# Shaping a minibinder for adenine phosphoribosyltransferase

The surface this binder covers on adenine phosphoribosyltransferase from Thermoanaerobacter pseudethanolicus centres on an exposed strand edge, flanked by hydrophobic patches and charged side chains. The 67-residue binder pairs its first strand with that edge, while a helix and two more strands cover the surroundings. All structures and binding outcomes here are computed, and none comes from an experiment.

Target sequence: MTLEEIKMMIREIPDFPKKGIKFKDITPVLKDAKAFNYSIEMLAKALEGRKFDLIAAPEARGFLFGAPLAYRLGVGFVPVRKPGKLPAETLSYEYELEYGTDSLEIHKDAVLEGQRVVIVDDLLATGGTIYASAKLVESLGGIVDSIIFLTELTFLDGRKKLDGYDIISLIKF

Starting binder: VALSEEEFRRRLAELVDEVVERIANEQGLDPDDFEVEAFAGVDADGDPVVIIAIKHGDRAWEFDVPV

Co-folded model of the target and the binder:
Amino acid sequence: MTLEEIKMMIREIPDFPKKGIKFKDITPVLKDAKAFNYSIEMLAKALEGRKFDLIAAPEARGFLFGAPLAYRLGVGFVPVRKPGKLPAETLSYEYELEYGTDSLEIHKDAVLEGQRVVIVDDLLATGGTIYASAKLVESLGGIVDSIIFLTELTFLDGRKKLDGYDIISLIKF
Amino acid sequence: VALSEEEFRRRLAELVDEVVERIANEQGLDPDDFEVEAFAGVDADGDPVVIIAIKHGDRAWEFDVPV
């Protein structure tokens, strides 16, 4: 199996939901056991040789790749969530949107000083959620080793938002 | 729980129109000038979640919406 085959499985429907819009759907990759396993193996391979302690992933969809990857690599998994979702004491990061603010939370004890963290998501779009996640990790004294994505929407240039981090994306659109 | 394809299409079109119109009004831009893509997946509960990605010039927005 190849990454190009995974890319082709990410269903693209032109003019959906309406004319002029490109629709992509990752759920065929999740449903197909070979494709899903291969996606996790390729994410793990891209991290080969790196030394790190934890995988972090933001909600909502990052968990679907971050948790299996953490299991595959034998490291701990740390969720980054919207406010009010975590059951213990949290550190929050508030960031400005062009028309408001949003925030993310992490447990205060999720990352120890000097631990290395890889941040994982299914898609790099604008980079905003991942930037906030990286700041939370750093605020706890953690080190962001790298940031890895299965897919990237290159027309948004989200890599620019994440300048200064080591960014890995496997499939570019 | 699961929407039909036709219901999913209708709801997503409404969400796209809502976010595009809001940005266009706030920024004083023509809603027809935006480049829009949608990227669908599911959350940990198996519920549909879509990123609506919008670009105008060198500016970009994303909305993570449940459908």
């Amino acid at each position: 199996m190849t990454l190009e085959e995974i890319k082709m499985m990410i269903r693209e429907i032109p003019d959906f939901p309406k004319k002029g819009i490109k629709f992509k759907d990752i759920t065929p990759v999740l449903k197909d056991a070979k494709a899903f396993n291969y996606s996790i193996e390729m994410l793990a391979k891209a991290l080969e040789g790196r030394k790190f302690d934890l995988i972090a992933a933001p909600e909502a969809r990052g968990f679907l790749f971050g948790a299996p990857l953490a299991y595959r690599l034998g490291v701990g998994f740390v969720p980054v969530r919207k406010p009010g979702k975590l059951p213990a004491e949290t550190l929050s990061y508030e960031y400005e949107l062009e028309y408001g603010t949003d925030s993310l939370e992490i447990h205060k004890d999720a990352v120890l000083e000097g631990q290395r963290v890889v941040i994982v998501d299914d898609l790099l779009a604008t980079g905003g959620t991942i930037y906030a996640s990286a700041k939370l990790v750093e605020s706890l004294g953690g080190i962001v080793d790298s940031i890895i994505f299965l897919t990237e929407l290159t027309f948004l240039d989200g890599r620019k938002k994440l300048d200064g981090y080591d960014i890995i994306s496997l499939i570019k659109f | 729980v699961a929407l039909s394809e036709e219901e999913f299409r209708r709801r997503l079109a409404e969400l796209v129109d809502e976010v595009v119109e809001r940005i266009a009004n706030e920024q004083g831009l023509d809603p027809d000038d935006f480049e829009v893509e949608a990227f669908a997946g599911v959350d940990a509960d198996g519920d549909p979640v879509v990123i609506i990605a919008i670009k105008h010039g060198d500016r970009a927005w994303e909305f993570d919406v449940p459908v």

Each variant modifies the running best, which is initially the starting binder.

1. E35->Q/A38->V changes the first strand, where E35 grazes target F155 and A38 pairs its backbone with target K22 and K24. Built into the running best, these substitutions are predicted to preserve binding, and are not kept. Q35 rests against target F155 and V38 adds contact with target F23, but binder W61 loses its hydrogen bond to target E98, perhaps offsetting the gains.

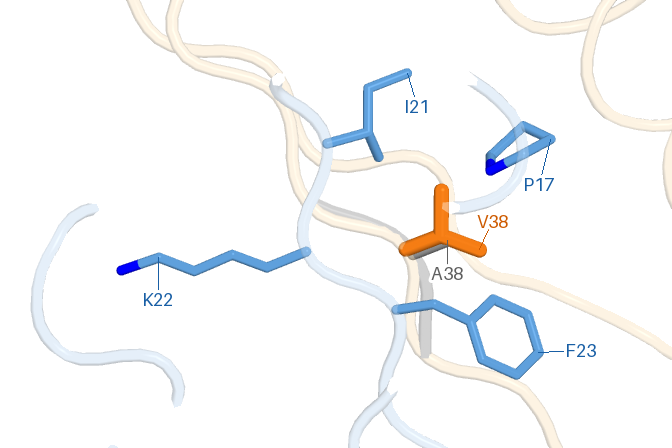
A38->V near target I21, K22 and F23, with the old side chain gray, the new one orange and target residues blue. Only one of the repeated predictions is pictured each time, with dashes for its possible hydrogen bonds; some don't hold up in repeat predictions, and the text doesn't count them.

2. R9->I/A60->L replaces a helix arginine that hydrogen-bonds to the backbone of target D15 and P17, and an alanine touching target L156. Predicted affinity sinks far below the running best. No reliable bound arrangement emerges. Losing the arginine's bonds may matter, but neither substitution is tested alone.

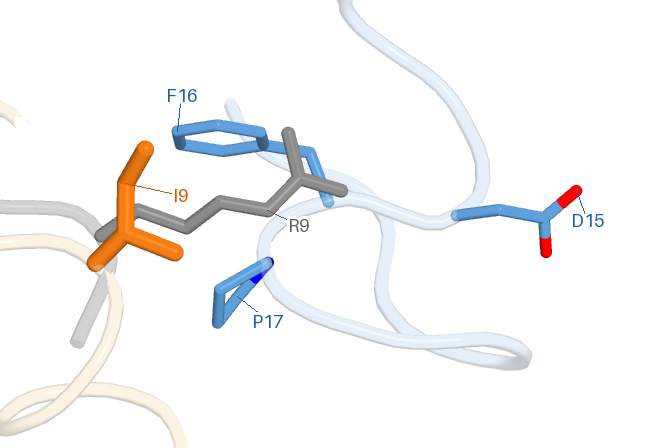
R9->I beside target D15, F16 and P17.

3. L15->H/V42->K alters a leucine with no stable target contact and a valine skimming target T27, L30, R61 and L64. Per the model, binding moves downward. K42 meets target T27, while H15 still has no steady partner. Lysine may suit this partly hydrophobic spot poorly, or histidine may disturb the binder's own packing.

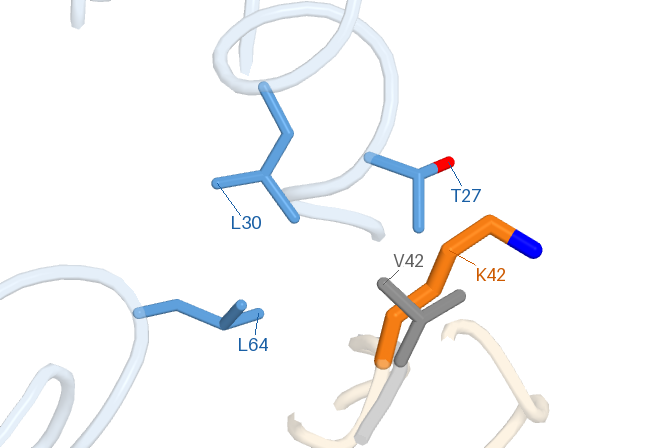
V42->K near target T27, L30 and L64.

4. A40->F enlarges a residue that sits against target F23 and D25 and pairs its backbone with target K24 and I26. The computed change in binding is a decrease. F40 retains those contacts and reaches target T27, but binder D64 loses its salt bridge to target R61. The ring may nudge the binder out of position.

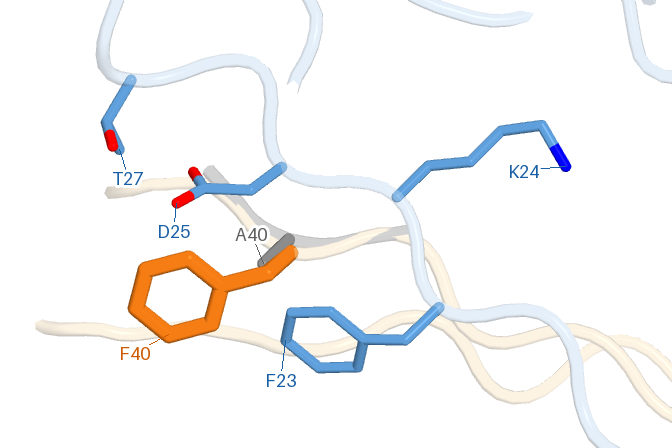
A40->F beside target F23, K24, D25 and T27.

5. L12->F/E37->Q/A40->W/I54->Y changes L12, lying on target P17 and F23; E37, salt-bridged to target K24; A40, at the strand pairing; and I54, grazing target L156. As modeled, the combination greatly impairs binding. The complex cannot be placed with confidence. Crowding at position 40 would fit variant 4, though the other substitutions could contribute.

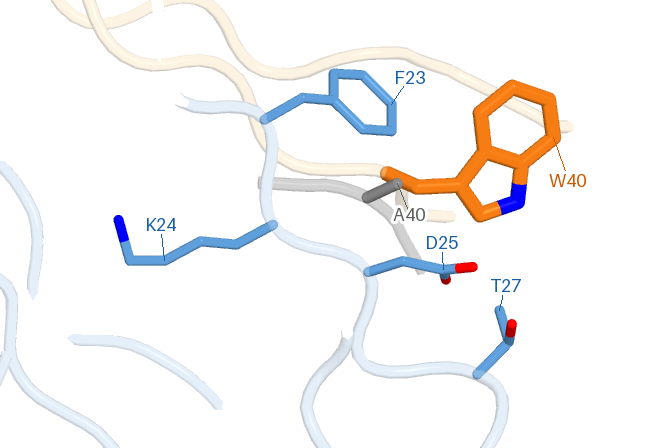
A40->W beside target F23, K24, D25 and T27.

6. E35->Q/A38->V/V49->T/I51->V repeats variant 1 and alters the second strand, where V49 touches target A60 and I51 touches target R61. Afterward, predicted affinity is higher, making this the running best. Q35 and V38 again meet target F155 and F23, T49 hydrogen-bonds to target R61, and V51 contacts target L123. Since the first pair alone is neutral, the second probably matters, perhaps by giving the arginine a polar partner.

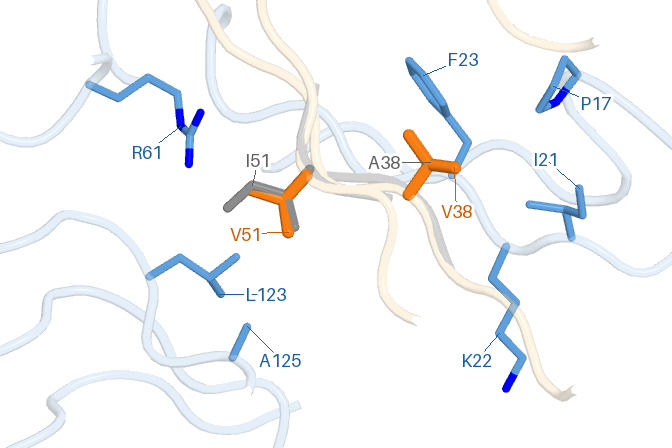
A38->V and I51->V with target residues including F23, R61 and L123.

7. V19->A/A44->V shrinks a helix residue lacking steady target contact and enlarges a loop residue that brushes target A60 and L64. Together they slightly tighten predicted binding, and both are carried forward. V44 reaches target F63 and binder V42 settles against target T27. Added hydrophobic contact is a plausible cause, although A19 may contribute.

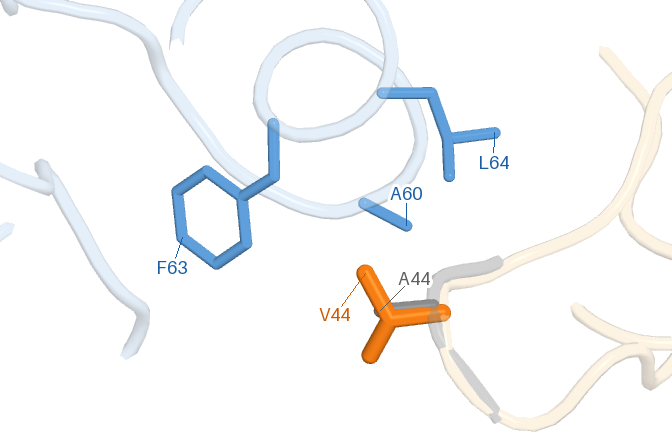
A44->V near target A60, F63 and L64.

8. F39->M removes a ring nestled among target K24, I26, L123 and T151. This variant's predicted affinity falls below the running best. Methionine keeps target K24 and L123 and reaches target I10, but gives up the other two. A flexible chain probably fills this hollow less well than a broad ring.

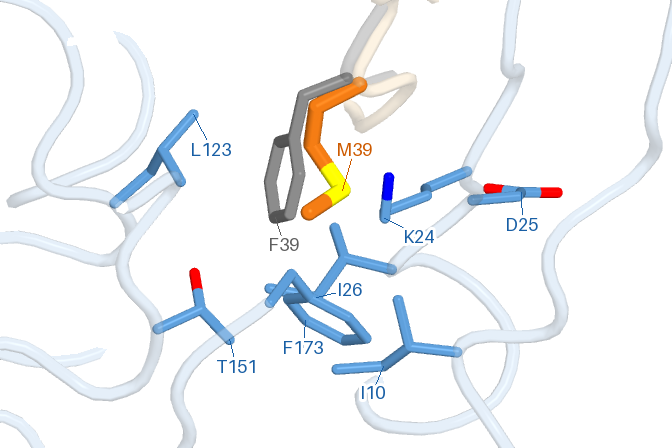
F39->M among target I10, K24, I26, L123 and T151.

9. V36->I extends a side chain resting on target I21. Modeled binding moves slightly upward, and this becomes the running best. I36 keeps that contact and adds a backbone hydrogen bond to target K22, suggesting that it helps extend the strand pairing.

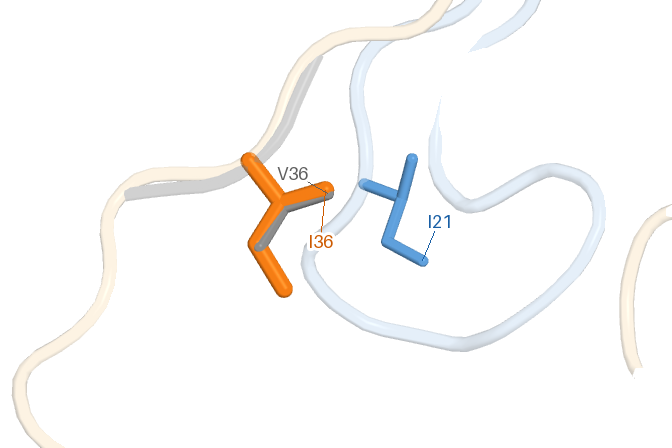
V36->I beside target I21.

10. E26->R/Q27->E/V42->P/E62->D changes residues that respectively touch target Y99, hydrogen-bond to target E98, touch target T27 and hydrogen-bond to target T126. The computed change in binding is negligible, so the running best stands. R26 forms a salt bridge with target E98, but E27 puts a like charge beside it, and the effects may cancel. P42 meets target L30, while D62 preserves the bonds to target T126.

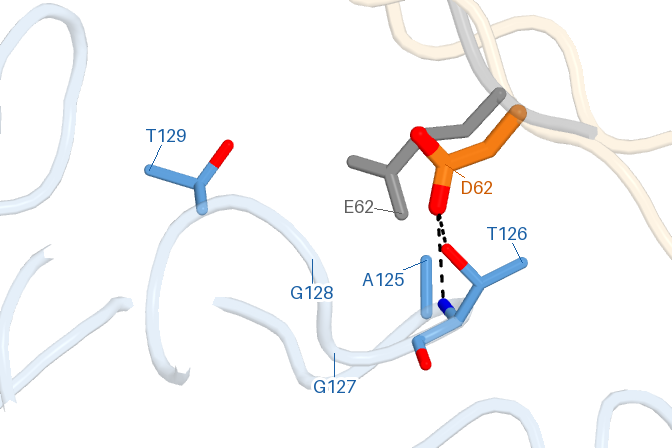
E62->D beside target A125 through T129.

11. V50->A trims a second-strand residue with no consistent target contact. In the model, it appears to impair binding slightly. A50 has no steady partner either, yet binder I36 loses its backbone bond to target K22, and binder R22 and E26 leave target Y99. The valine may support the interface from within the fold.

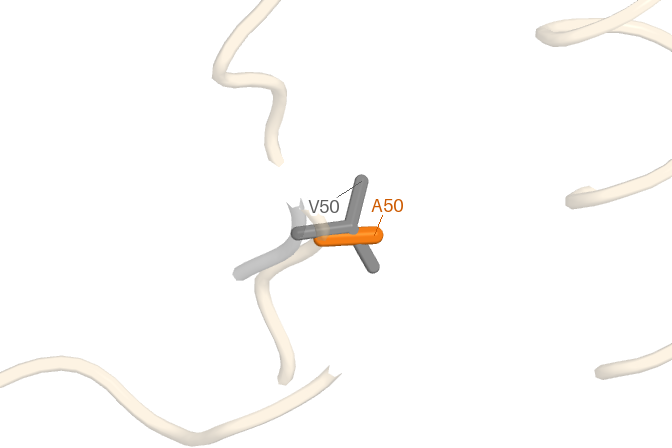
V50->A, with no target residue close enough to be drawn.

12. Q35->W/T49->W replaces a glutamine lying on target F155 and the threonine bonded to target R61. Expected affinity ends up slightly lower. W35 contacts target K22 and F155, and W49 contacts target A60 and R61. The extra bulk may not repay the lost hydrogen bond, though either tryptophan could be responsible.

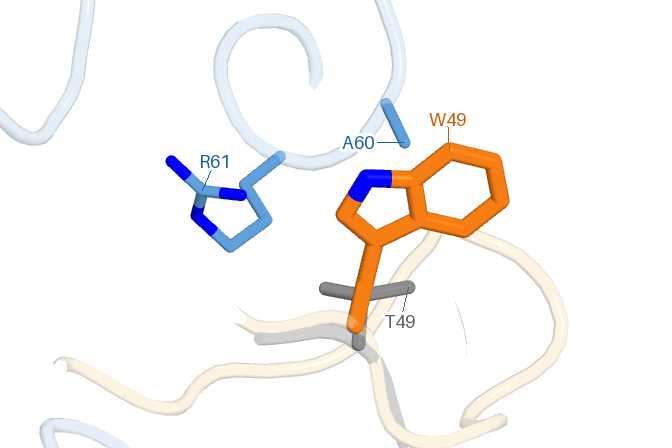
T49->W beside target A60 and R61.

13. A53->V enlarges a residue touching target L156. Introduced into the running best, it leaves predicted binding about the same and is not adopted. V53 keeps the same partner while contacts elsewhere shuffle, suggesting that a little more bulk is tolerated without reward.

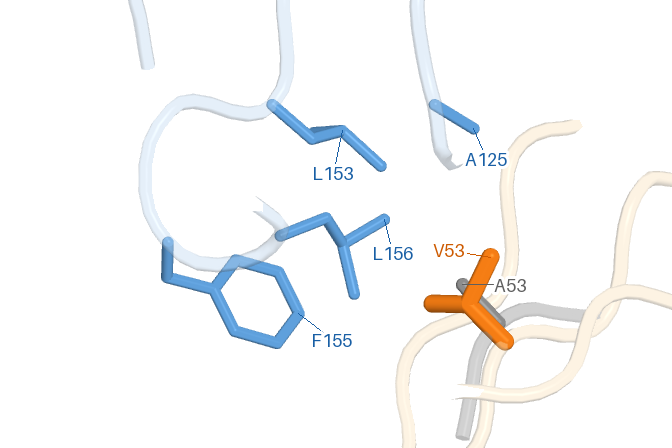
A53->V near target A125, L153, F155 and L156.

14. K55->M replaces a lysine that lies along target F155 and hydrogen-bonds to its backbone. Predicted affinity stays roughly level with the running best, which is retained. Methionine keeps the packing without the bond, so the lysine's nonpolar stem may be its useful part.

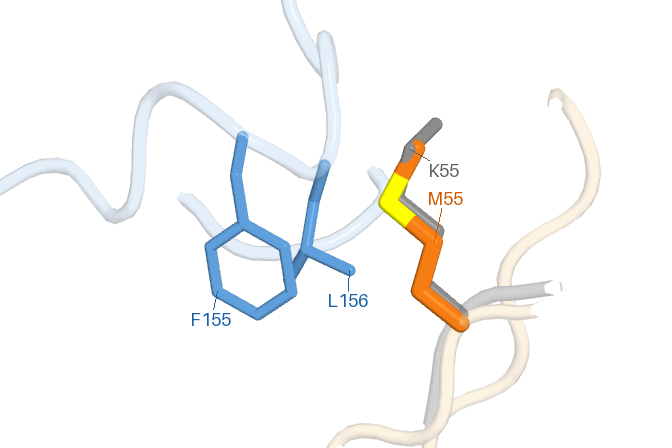
K55->M beside target F155 and L156.

15. E26->R, now on its own, changes a helix residue resting on target Y99. Per the model, binding moves neither up nor down, and E26 stays. R26 touches target E98 and Y99 and hydrogen-bonds to the former's backbone. These added contacts do not explain the flat result.

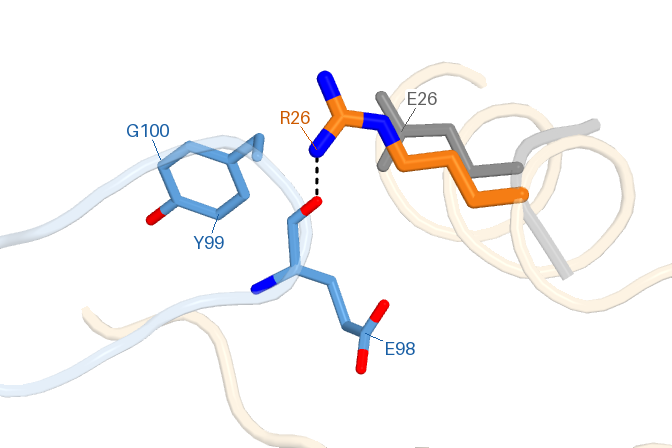
E26->R near target E98, Y99 and G100.

16. I36->V/V38->A/G41->S/V42->L reverts two strand-pairing residues that touch target I21 and F23. It also enlarges G41, which skims target D25 through T27 and R61, and V42, which touches target T27. The prediction is a large decrease in binding. Position 36 loses its backbone bond to target K22, S41 meets target R61, and L42 adds target L30. Weaker pairing and crowding may combine, but no single cause is isolated.

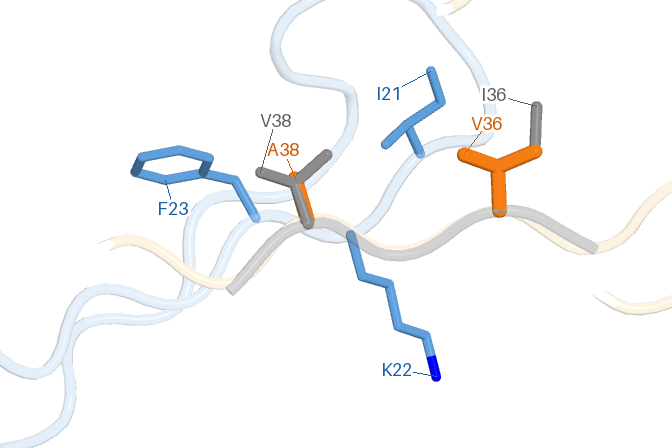
V38->A and I36->V beside target I21, K22 and F23.

17. A40->K/D43->F/T49->V/I54->L alters the alanine against target F23 and D25, an aspartate grazing target A60 and L64, the threonine bonded to target R61, and an isoleucine brushing target L156. Modeled together, they severely impair binding. K40 gains a salt bridge to target D25, but V49 cannot keep the threonine's hydrogen bond, and F43 and L54 make little contact. Binder I36 also loses its backbone bond to target K22. Bulk at position 40 is again one suspect among several.

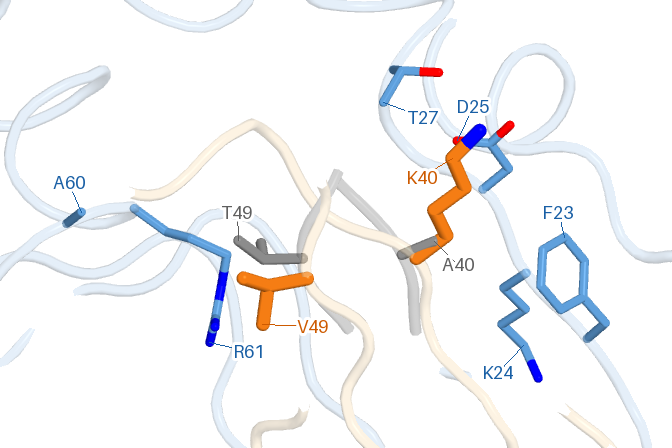
A40->K and T49->V with target residues including F23, D25 and R61.

18. D64->S removes an aspartate salt-bridged to target R61. After the substitution, predicted affinity is about the same, and D64 is retained. S64 has no stable target contact, so the bridge may be worth little, or new contacts elsewhere may compensate.

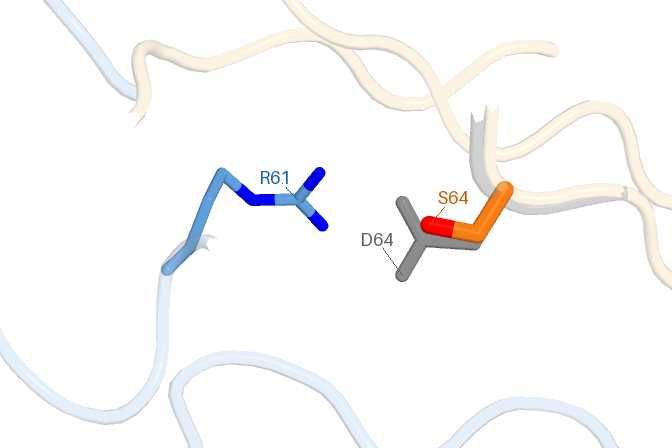
D64->S near target R61.

The overall best is variant 9, which carries V19->A/E35->Q/V36->I/A38->V/A44->V/V49->T/I51->V. It is predicted to bind far better than the start, with a confidently modeled interface.

Final binder: VALSEEEFRRRLAELVDEAVERIANEQGLDPDDFQIEVFAGVDVDGDPTVVIAIKHGDRAWEFDVPV

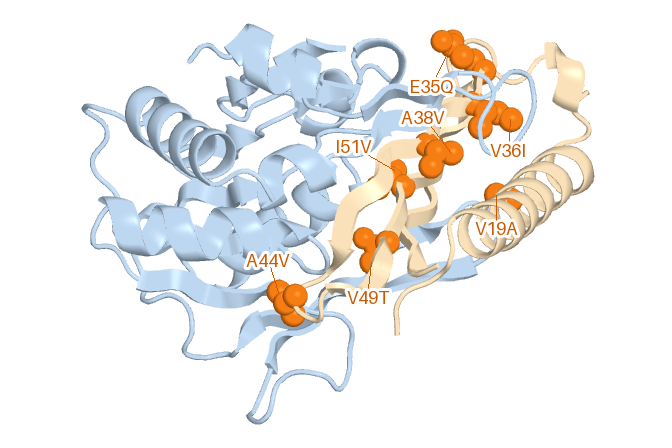
The final complex, with the target pale blue, the binder pale orange and side chains that differ from the start as orange spheres.

The predictions favor a binder whose positions 36, 38 and 40 pair backbones with target K22, K24 and I26. Isoleucine suits binder position 36, phenylalanine 39 and small alanine 40. Binder T49, offering a hydroxyl to target R61, and valines at 38, 44 and 51, meeting target F23, F63 and L123, belong to favored combinations, though none is tested alone. On the helix, binder F8, R9 and L12 cover the patch formed by target F16, P17 and F23.

The predictions argue against bulk at binder position 40, replacing the ring at 39 with methionine and, more mildly, trimming V50. Variants that remove binder R9 or T49 also fare worse, always alongside other changes. Binder positions 26, 53, 55 and 64 tolerate the substitutions tried, and an added contact or salt bridge does not by itself ensure better predicted binding.